# An antibody Fv against an Oscillospiraceae anti-sigma factor antagonist

The binder covered a patch of loops and short helical stretches on an anti-sigma factor antagonist from an Oscillospiraceae bacterium. This surface had a polar edge of aspartates and histidines, a central loop carrying a phenylalanine, and a leucine-rich helix. All structures and binding outcomes here were computed, not measured.

Target: MKMQKDVTFSENEKTLIAYIKCDIDHHTARRMREKIDSELFLKKPQLLIIDFSDVGFMDSSGLGLILGRVERATALRASVRVVGLSPTLMKLVRLAGIERVPNLSVSK

Starting binder: VH: EVQLVESGGGLVQPGGSLRLSCAASGFTFSHRSMTWVRQAPGKGLEWVSVILSSGYAYYADSVKGRFTISRHNSKNTLFLQMNSLRAEDTAVYYCARGGDIGEFDVWGQGTTVTVSS VL: DIQMTQSPSSLSASVGDRVTITCRASQSVLFFLNWYQQKPGKAPKLLIFATDFLETGAPSRFSGSGSGTDFTLTISSLQPEDFATYYCQQSLEGSLLTFGQGTKLEIK

Predicted structure:
């Protein structure tokens, strides 16, 4: 079976946008982490946006994906914004305390 | 309206094979994870297998190596290929649609598999 | 493996009673905990997802609470149609999902 694309990118000046394109589990999160980190290093944006609009399923690996990207982006002097969360996923992120992490904003 | 309809259940001898199908309608099938859950007579629910929209599949230890989950997205159909069947595989098999965090928000009516000599 | 243990295994209650069913996980499942109702001869039906989200169409007398390892399903005023078996299910990681053994609720 051919692997579906898991993350795609666009950039605009100093913003990098990572569009999540499939369900998030520990396999896809590992691949997404690697691809996002490579783009962060190559492009050195001021802002990383992670867009969850196409995410149909996320387990606890998705929480780790967000937190790890905040650590990585902070080391590269970039801030992080998470957008496109469903109401269920937004609540999960808030209950996990993730939106209180410095250098991260979560919006609709 | 969202519907899931299982088929392919029946009577099979131990060591035999059976292929279950689940026809889906009323939603974008390719965007959702899909799951098989079974229930032995008089027993509780047991998760069997899931296939994610990424194409990744996971299996319960009790069926790993014997069962294969697959999907045909253009035909809105989920499959479960069951090989090397055992008496303990006797159950009603439900097809279920996955939600945002792995809940099963839509269920079929089930199809019965009986493994007996 | 994450074992899910429900208490009690069965109970009898009267119409109008407040009923509480508990679910304990062998390790933290964060907020990835869902509840189902199943009537004899029927498929299960989602009641509560992500600990305390009420599924569309589920009666408001059902509520969920808890976090980590200890979770509760509450029926505030038991109705005759609530006679069923109730299951909790954890979805912490998509690689392994598990159900509790079920709680059979009988109406006196």

Numbering is sequential along each chain. Binder residues are labelled heavy or light, and all others belong to the target. Each mutant was compared with the parent, the best design up to that point.

## 1. Heavy Y56->L

Heavy Y56 rested against target M3 and H27. With leucine in its place, predicted affinity fell, and the parent stayed. The mutant could not be placed reliably on the target, so any explanation is tentative, but leucine may have lacked the reach or flat face to lie against H27.

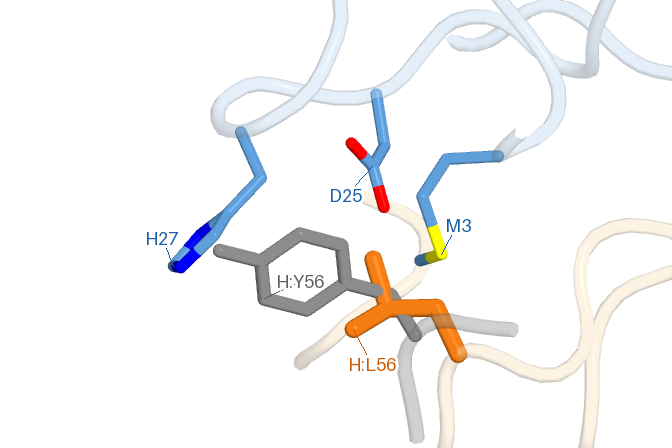
Heavy Y56->L near target M3, D25 and H27, with the old side chain gray, the new one orange and target residues blue. Here and below, any dashes link polar atoms that lie close in one sampled model; the discussion ignores those that don't recur across predictions.

## 2. Light D52->M

Light D52 formed a salt bridge with target K91. The methionine variant gained a great deal of predicted affinity and became the parent. Light M52 lay against L95, light F53 shifted from T88 toward L95, and heavy I101 reached L92. Covering these leucines was probably worth more than a charge pair competing with water.

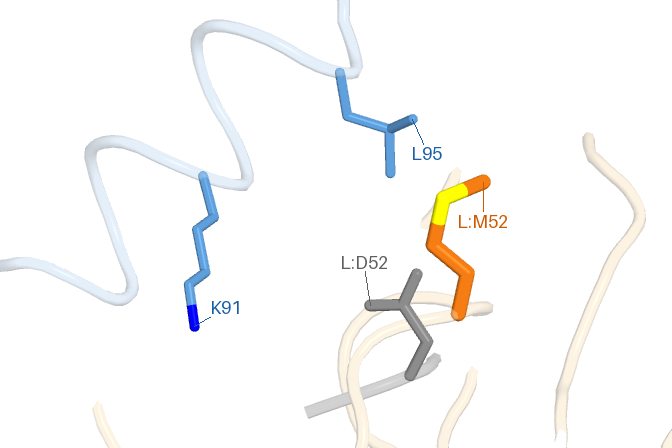
Light D52->M with target K91 and L95.

## 3. Heavy D100->Q

Heavy D100 paired backbones with target M58, hydrogen-bonded to S86 and touched T88 and L89. The mutant's modelled grip was tighter, and it became the parent. Glutamine kept the M58, S86 and L89 contacts, leaned on G56 and bonded to the V55 backbone. Its longer, neutral side chain could plausibly donate a hydrogen bond where aspartate could not.

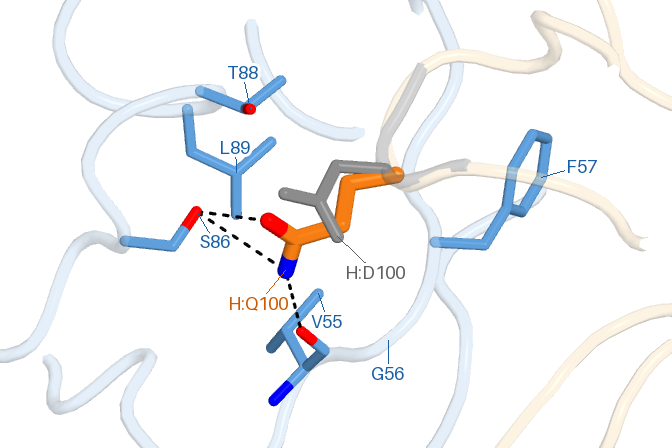
Heavy D100->Q among target V55, G56, S86 and L89.

## 4. Light F31->V/E93->R

Light F31 touched target L95 and A96, while light E93 only brushed D59 and S60. When both changes went in, predicted affinity rose, and both were carried forward. Valine retained L95, and arginine remained peripheral. Reversing the charge near acidic D59 may have helped, but neither change was tested alone.

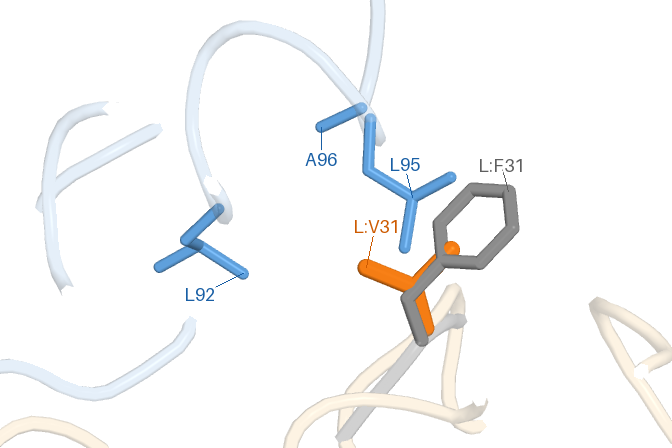
Light F31->V beside target L92, L95 and A96.

## 5. Heavy Y56->R

In this parent, heavy Y56 lay against target H27 and T28. The arginine variant roughly kept its predicted affinity, and the parent stayed. Arginine still covered H27 and formed a salt bridge with D25, but it approached positively charged R31, and heavy S54 lost touch with C22. These effects may have cancelled.

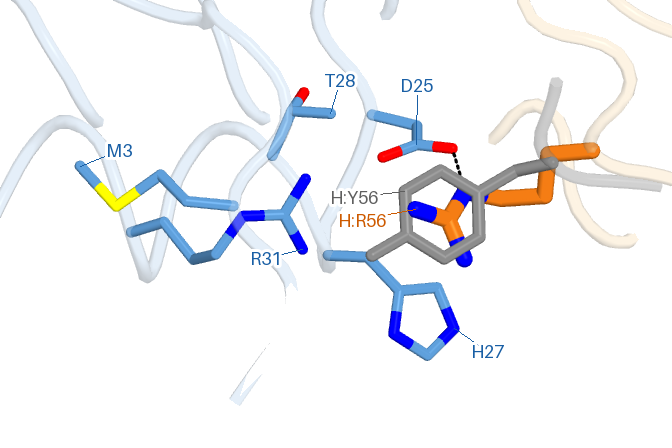
Heavy Y56->R near target D25, H27, T28 and R31.

## 6. Heavy I101->P / light F53->M

Heavy I101 touched target L92, and light F53 covered K91 and L95. The mutant's computed grip was far looser, and it was discarded. No dependable bound arrangement emerged. Proline may have distorted the loop carrying heavy Q100, or the ring's loss may have uncovered the helix.

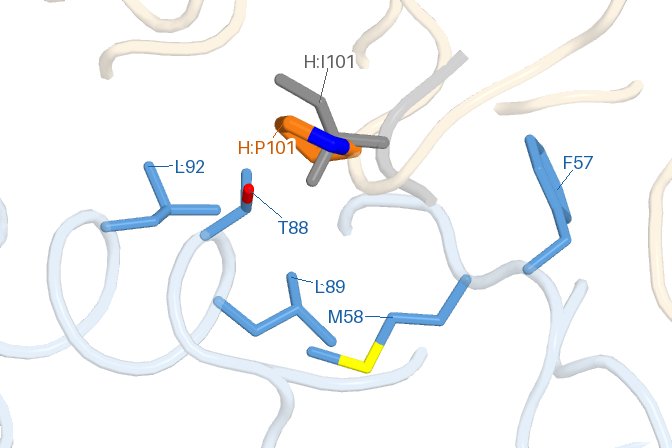
Heavy I101->P with target T88, L89 and L92.

## 7. Light F32->Y

Light F32 nestled among target D59, S60, L63 and L92. Putting tyrosine there lowered predicted affinity, so phenylalanine stayed. The ring kept its neighbours and added a hydrogen bond to the D59 backbone. That bond perhaps failed to repay the cost of taking a hydroxyl out of water into a partly oily site.

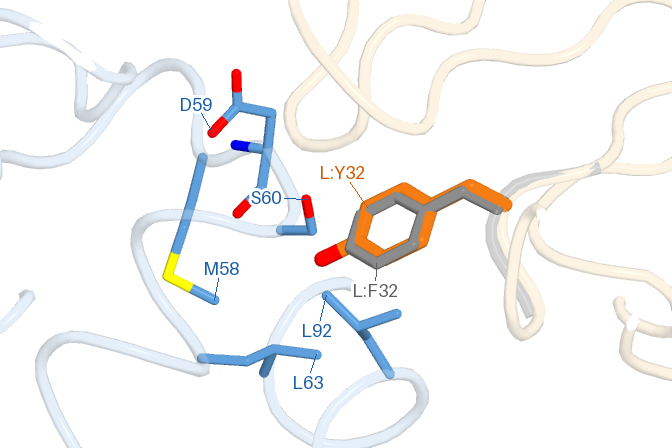
Light F32->Y among target D59, S60, L63 and L92.

## 8. Heavy Q100->T

Heavy Q100 bonded to target V55, M58 and S86 and touched G56 and L89. The threonine variant lost predicted affinity and was dropped. It kept the M58 backbone pairing and sat against T88 and L89, but was apparently too short to bridge V55 and S86.

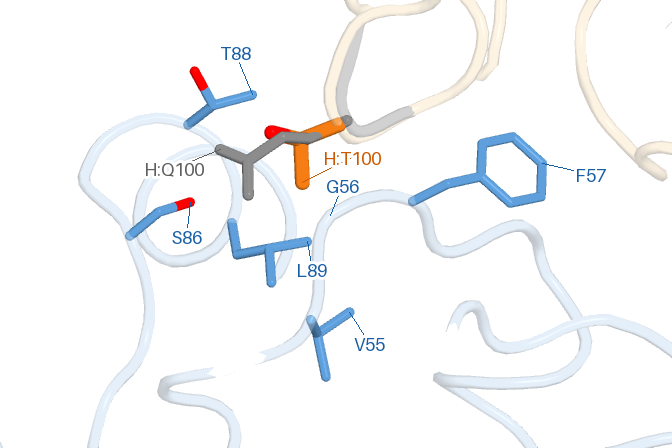
Heavy Q100->T with target V55, S86, T88 and L89.

## 9. Heavy Y58->F / light R93->D

Heavy Y58 hydrogen-bonded to target D25 and H27, and light R93 grazed D59 and S60. The modelled grip loosened, and the parent stayed. Phenylalanine touched H27 without those bonds, while aspartate placed negative charge beside D59. Either could have caused the loss.

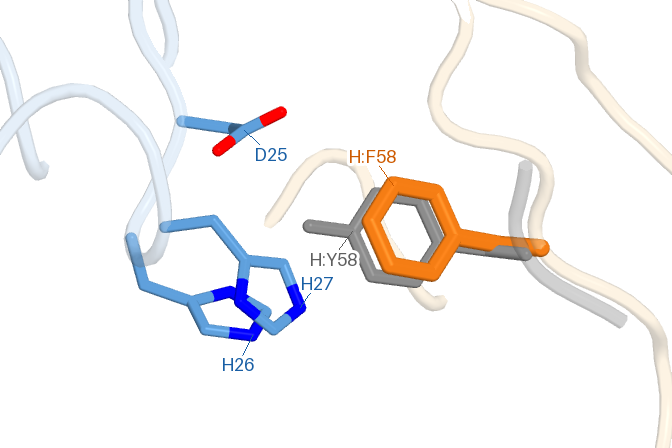
Heavy Y58->F beside target D25, H26 and H27.

## 10. Heavy G102->E

Heavy G102 scarcely met target F57. With glutamate there, predicted affinity fell sharply, so glycine stayed. The new side chain pressed on F57, and heavy Y56 lost T28. A carboxylate probably suited this nonpolar spot poorly, and the loop may also have needed glycine's flexibility.

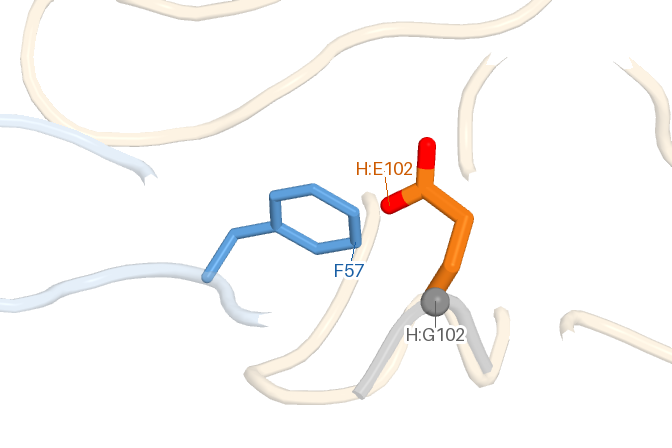
Heavy G102->E next to target F57.

## 11. Heavy L52->W/Y56->R

Heavy L52 touched target D23, D25 and F57, and heavy Y56 touched H27 and T28. This variant gained predicted affinity and became the parent. Tryptophan contacted only F57, while arginine lay on H27 near R31. Heavy Q100 added a bond to the G56 backbone, although some hydrogen bonds to D23 and D25 disappeared. Since arginine alone had been neutral, the gain likely came from tryptophan meeting F57, or from the combination.

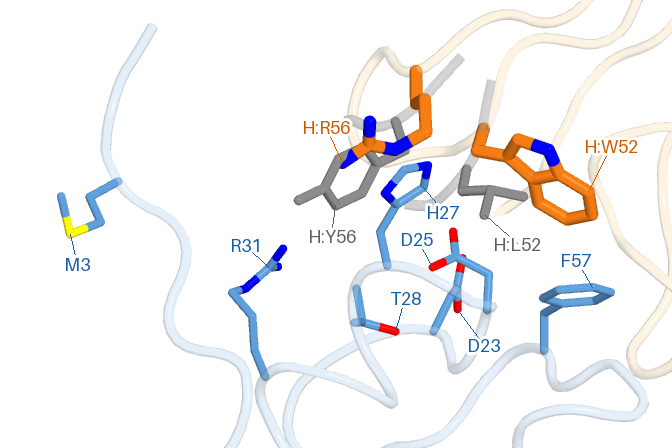
Heavy L52->W/Y56->R with target D23, D25, H27, R31 and F57.

## 12. Heavy Y58->H / light L92->I

Heavy Y58 hydrogen-bonded to target H27, and light L92 held S60 through its backbone and by packing. The computed grip was about as tight as before, and the parent stayed. Histidine made no lasting contact, while isoleucine preserved the S60 interactions. The H27 bond therefore seemed dispensable, unless isoleucine offset its loss.

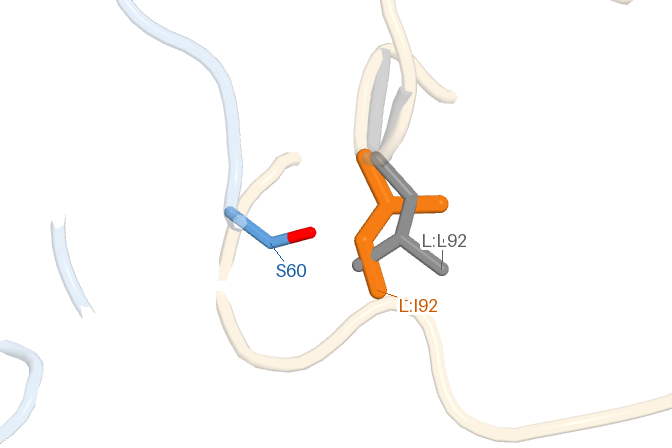
Light L92->I against target S60.

## 13. Heavy S53->A

Heavy S53 hydrogen-bonded to target D23. With alanine substituted, predicted affinity held, and serine was retained. Alanine hardly reached D23, suggesting that the bond had contributed little.

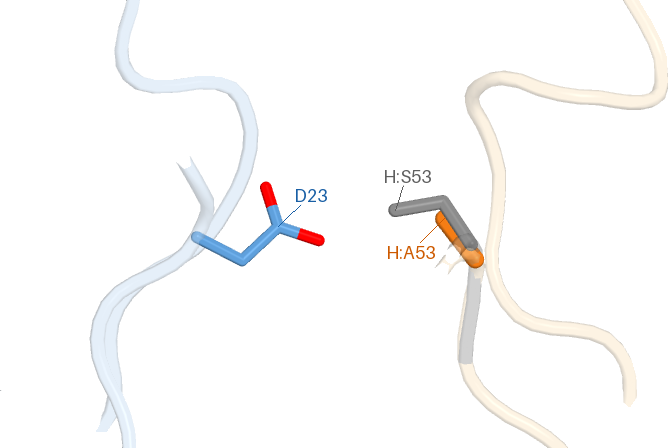
Heavy S53->A near target D23.

## 14. Light S91->N/L92->H

Light S91 skimmed target D59, and light L92 held S60. The variant lost much of its predicted affinity and was discarded. Asparagine stayed marginal, histidine added a bond to S60, and heavy Y58 lost its bond to H27. These contacts did not explain so large a drop, though either change might have strained the loop.

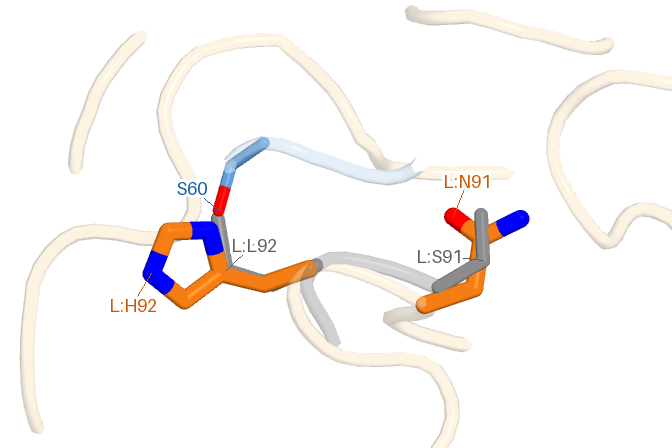
Light S91->N/L92->H beside target S60.

## 15. Heavy S53->T

Heavy S53 again began with its hydrogen bond to target D23. The mutant's modelled grip was no tighter or looser, and the parent stayed. Threonine kept the bond. Together with alanine, this suggested a position tolerant of small side chains.

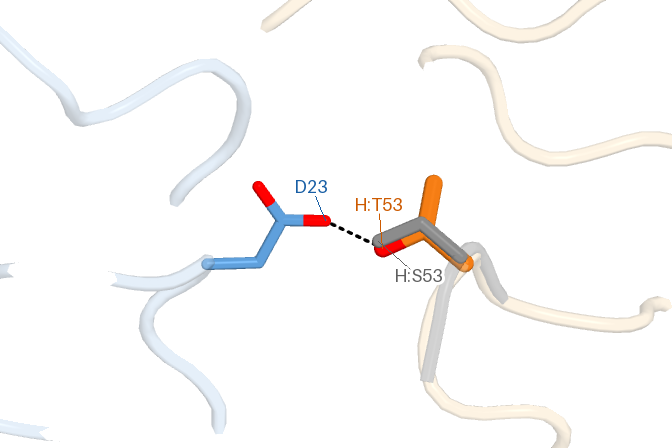
Heavy S53->T near target D23.

## 16. Heavy W52->Y

Heavy W52 rested on target F57. When tyrosine replaced it, predicted affinity held, and tryptophan was kept. Tyrosine also covered F57, so either ring appeared adequate. Heavy Y58 lost its H27 bond, again without evident cost.

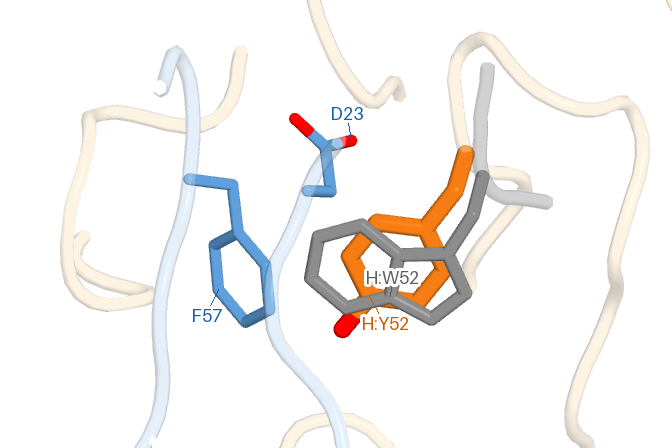
Heavy W52->Y with target D23 and F57.

## 17. Heavy G99->E / light V31->A

Heavy G99 lay just within reach of target G56 and F57, and light V31 touched L95. The variant lost predicted affinity, and the parent stayed. Alanine still met L95 and glutamate only grazed F57, but heavy Q100 lost its packing on G56, and heavy I101 left L92. Glutamate may have displaced that loop, though alanine's share remained unknown.

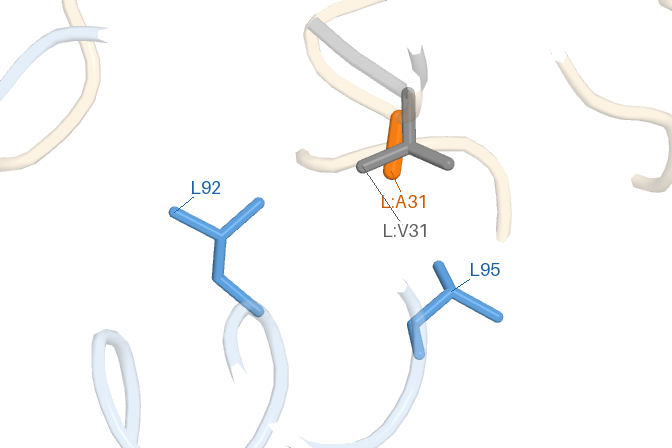
Light V31->A beside target L92 and L95.

## The best design

Mutant 11 was the best overall and was predicted to bind far better than the start. It carried heavy L52->W/Y56->R/D100->Q and light F31->V/D52->M/E93->R. In its modelled complex, light R93 also hydrogen-bonded to target H26 and S60.

Final binder: VH: EVQLVESGGGLVQPGGSLRLSCAASGFTFSHRSMTWVRQAPGKGLEWVSVIWSSGRAYYADSVKGRFTISRHNSKNTLFLQMNSLRAEDTAVYYCARGGQIGEFDVWGQGTTVTVSS VL: DIQMTQSPSSLSASVGDRVTITCRASQSVLVFLNWYQQKPGKAPKLLIFATMFLETGAPSRFSGSGSGTDFTLTISSLQPEDFATYYCQQSLRGSLLTFGQGTKLEIK

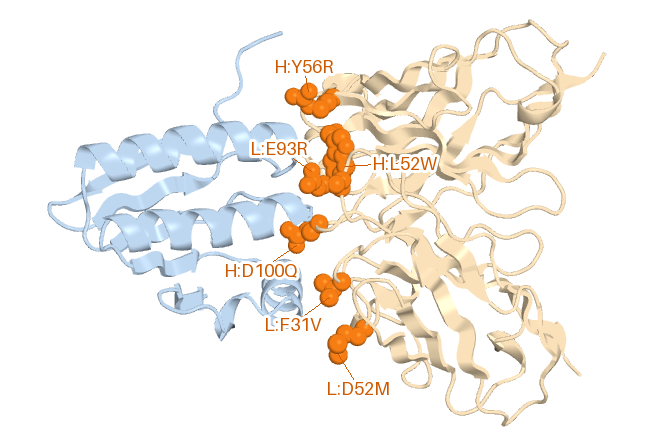
The whole final complex, with the target pale blue, the binder pale orange and side chains that differ from the start as orange spheres.

## What this target wants

The predictions favored nonpolar cover over target L92 and L95. Methionine at light 52 clearly outdid a salt bridge to K91, working alongside heavy I101 and light V31 and F53. At light 32, phenylalanine was preferred to tyrosine.

Along the central loop, they favored a long, neutral hydrogen-bonding side chain at heavy 100, reaching target V55 and S86 while its backbone paired with M58. An aromatic ring at heavy 52 suited F57. Leucine or isoleucine at light 92 accompanied good backbone pairing with S60, and arginine at light 93 was plausibly useful, though never isolated. The polar edge was more forgiving, accepting small residues at heavy 53 and tyrosine or arginine at heavy 56.

The predictions argued against glutamate at heavy 102, threonine at heavy 100 and leucine at heavy 56. Paired changes also cast doubt on glutamate at heavy 99, proline at heavy 101, aspartate at light 93, and asparagine with histidine at light 91 and 92. An extra hydrogen bond alone was no assurance of tighter predicted binding.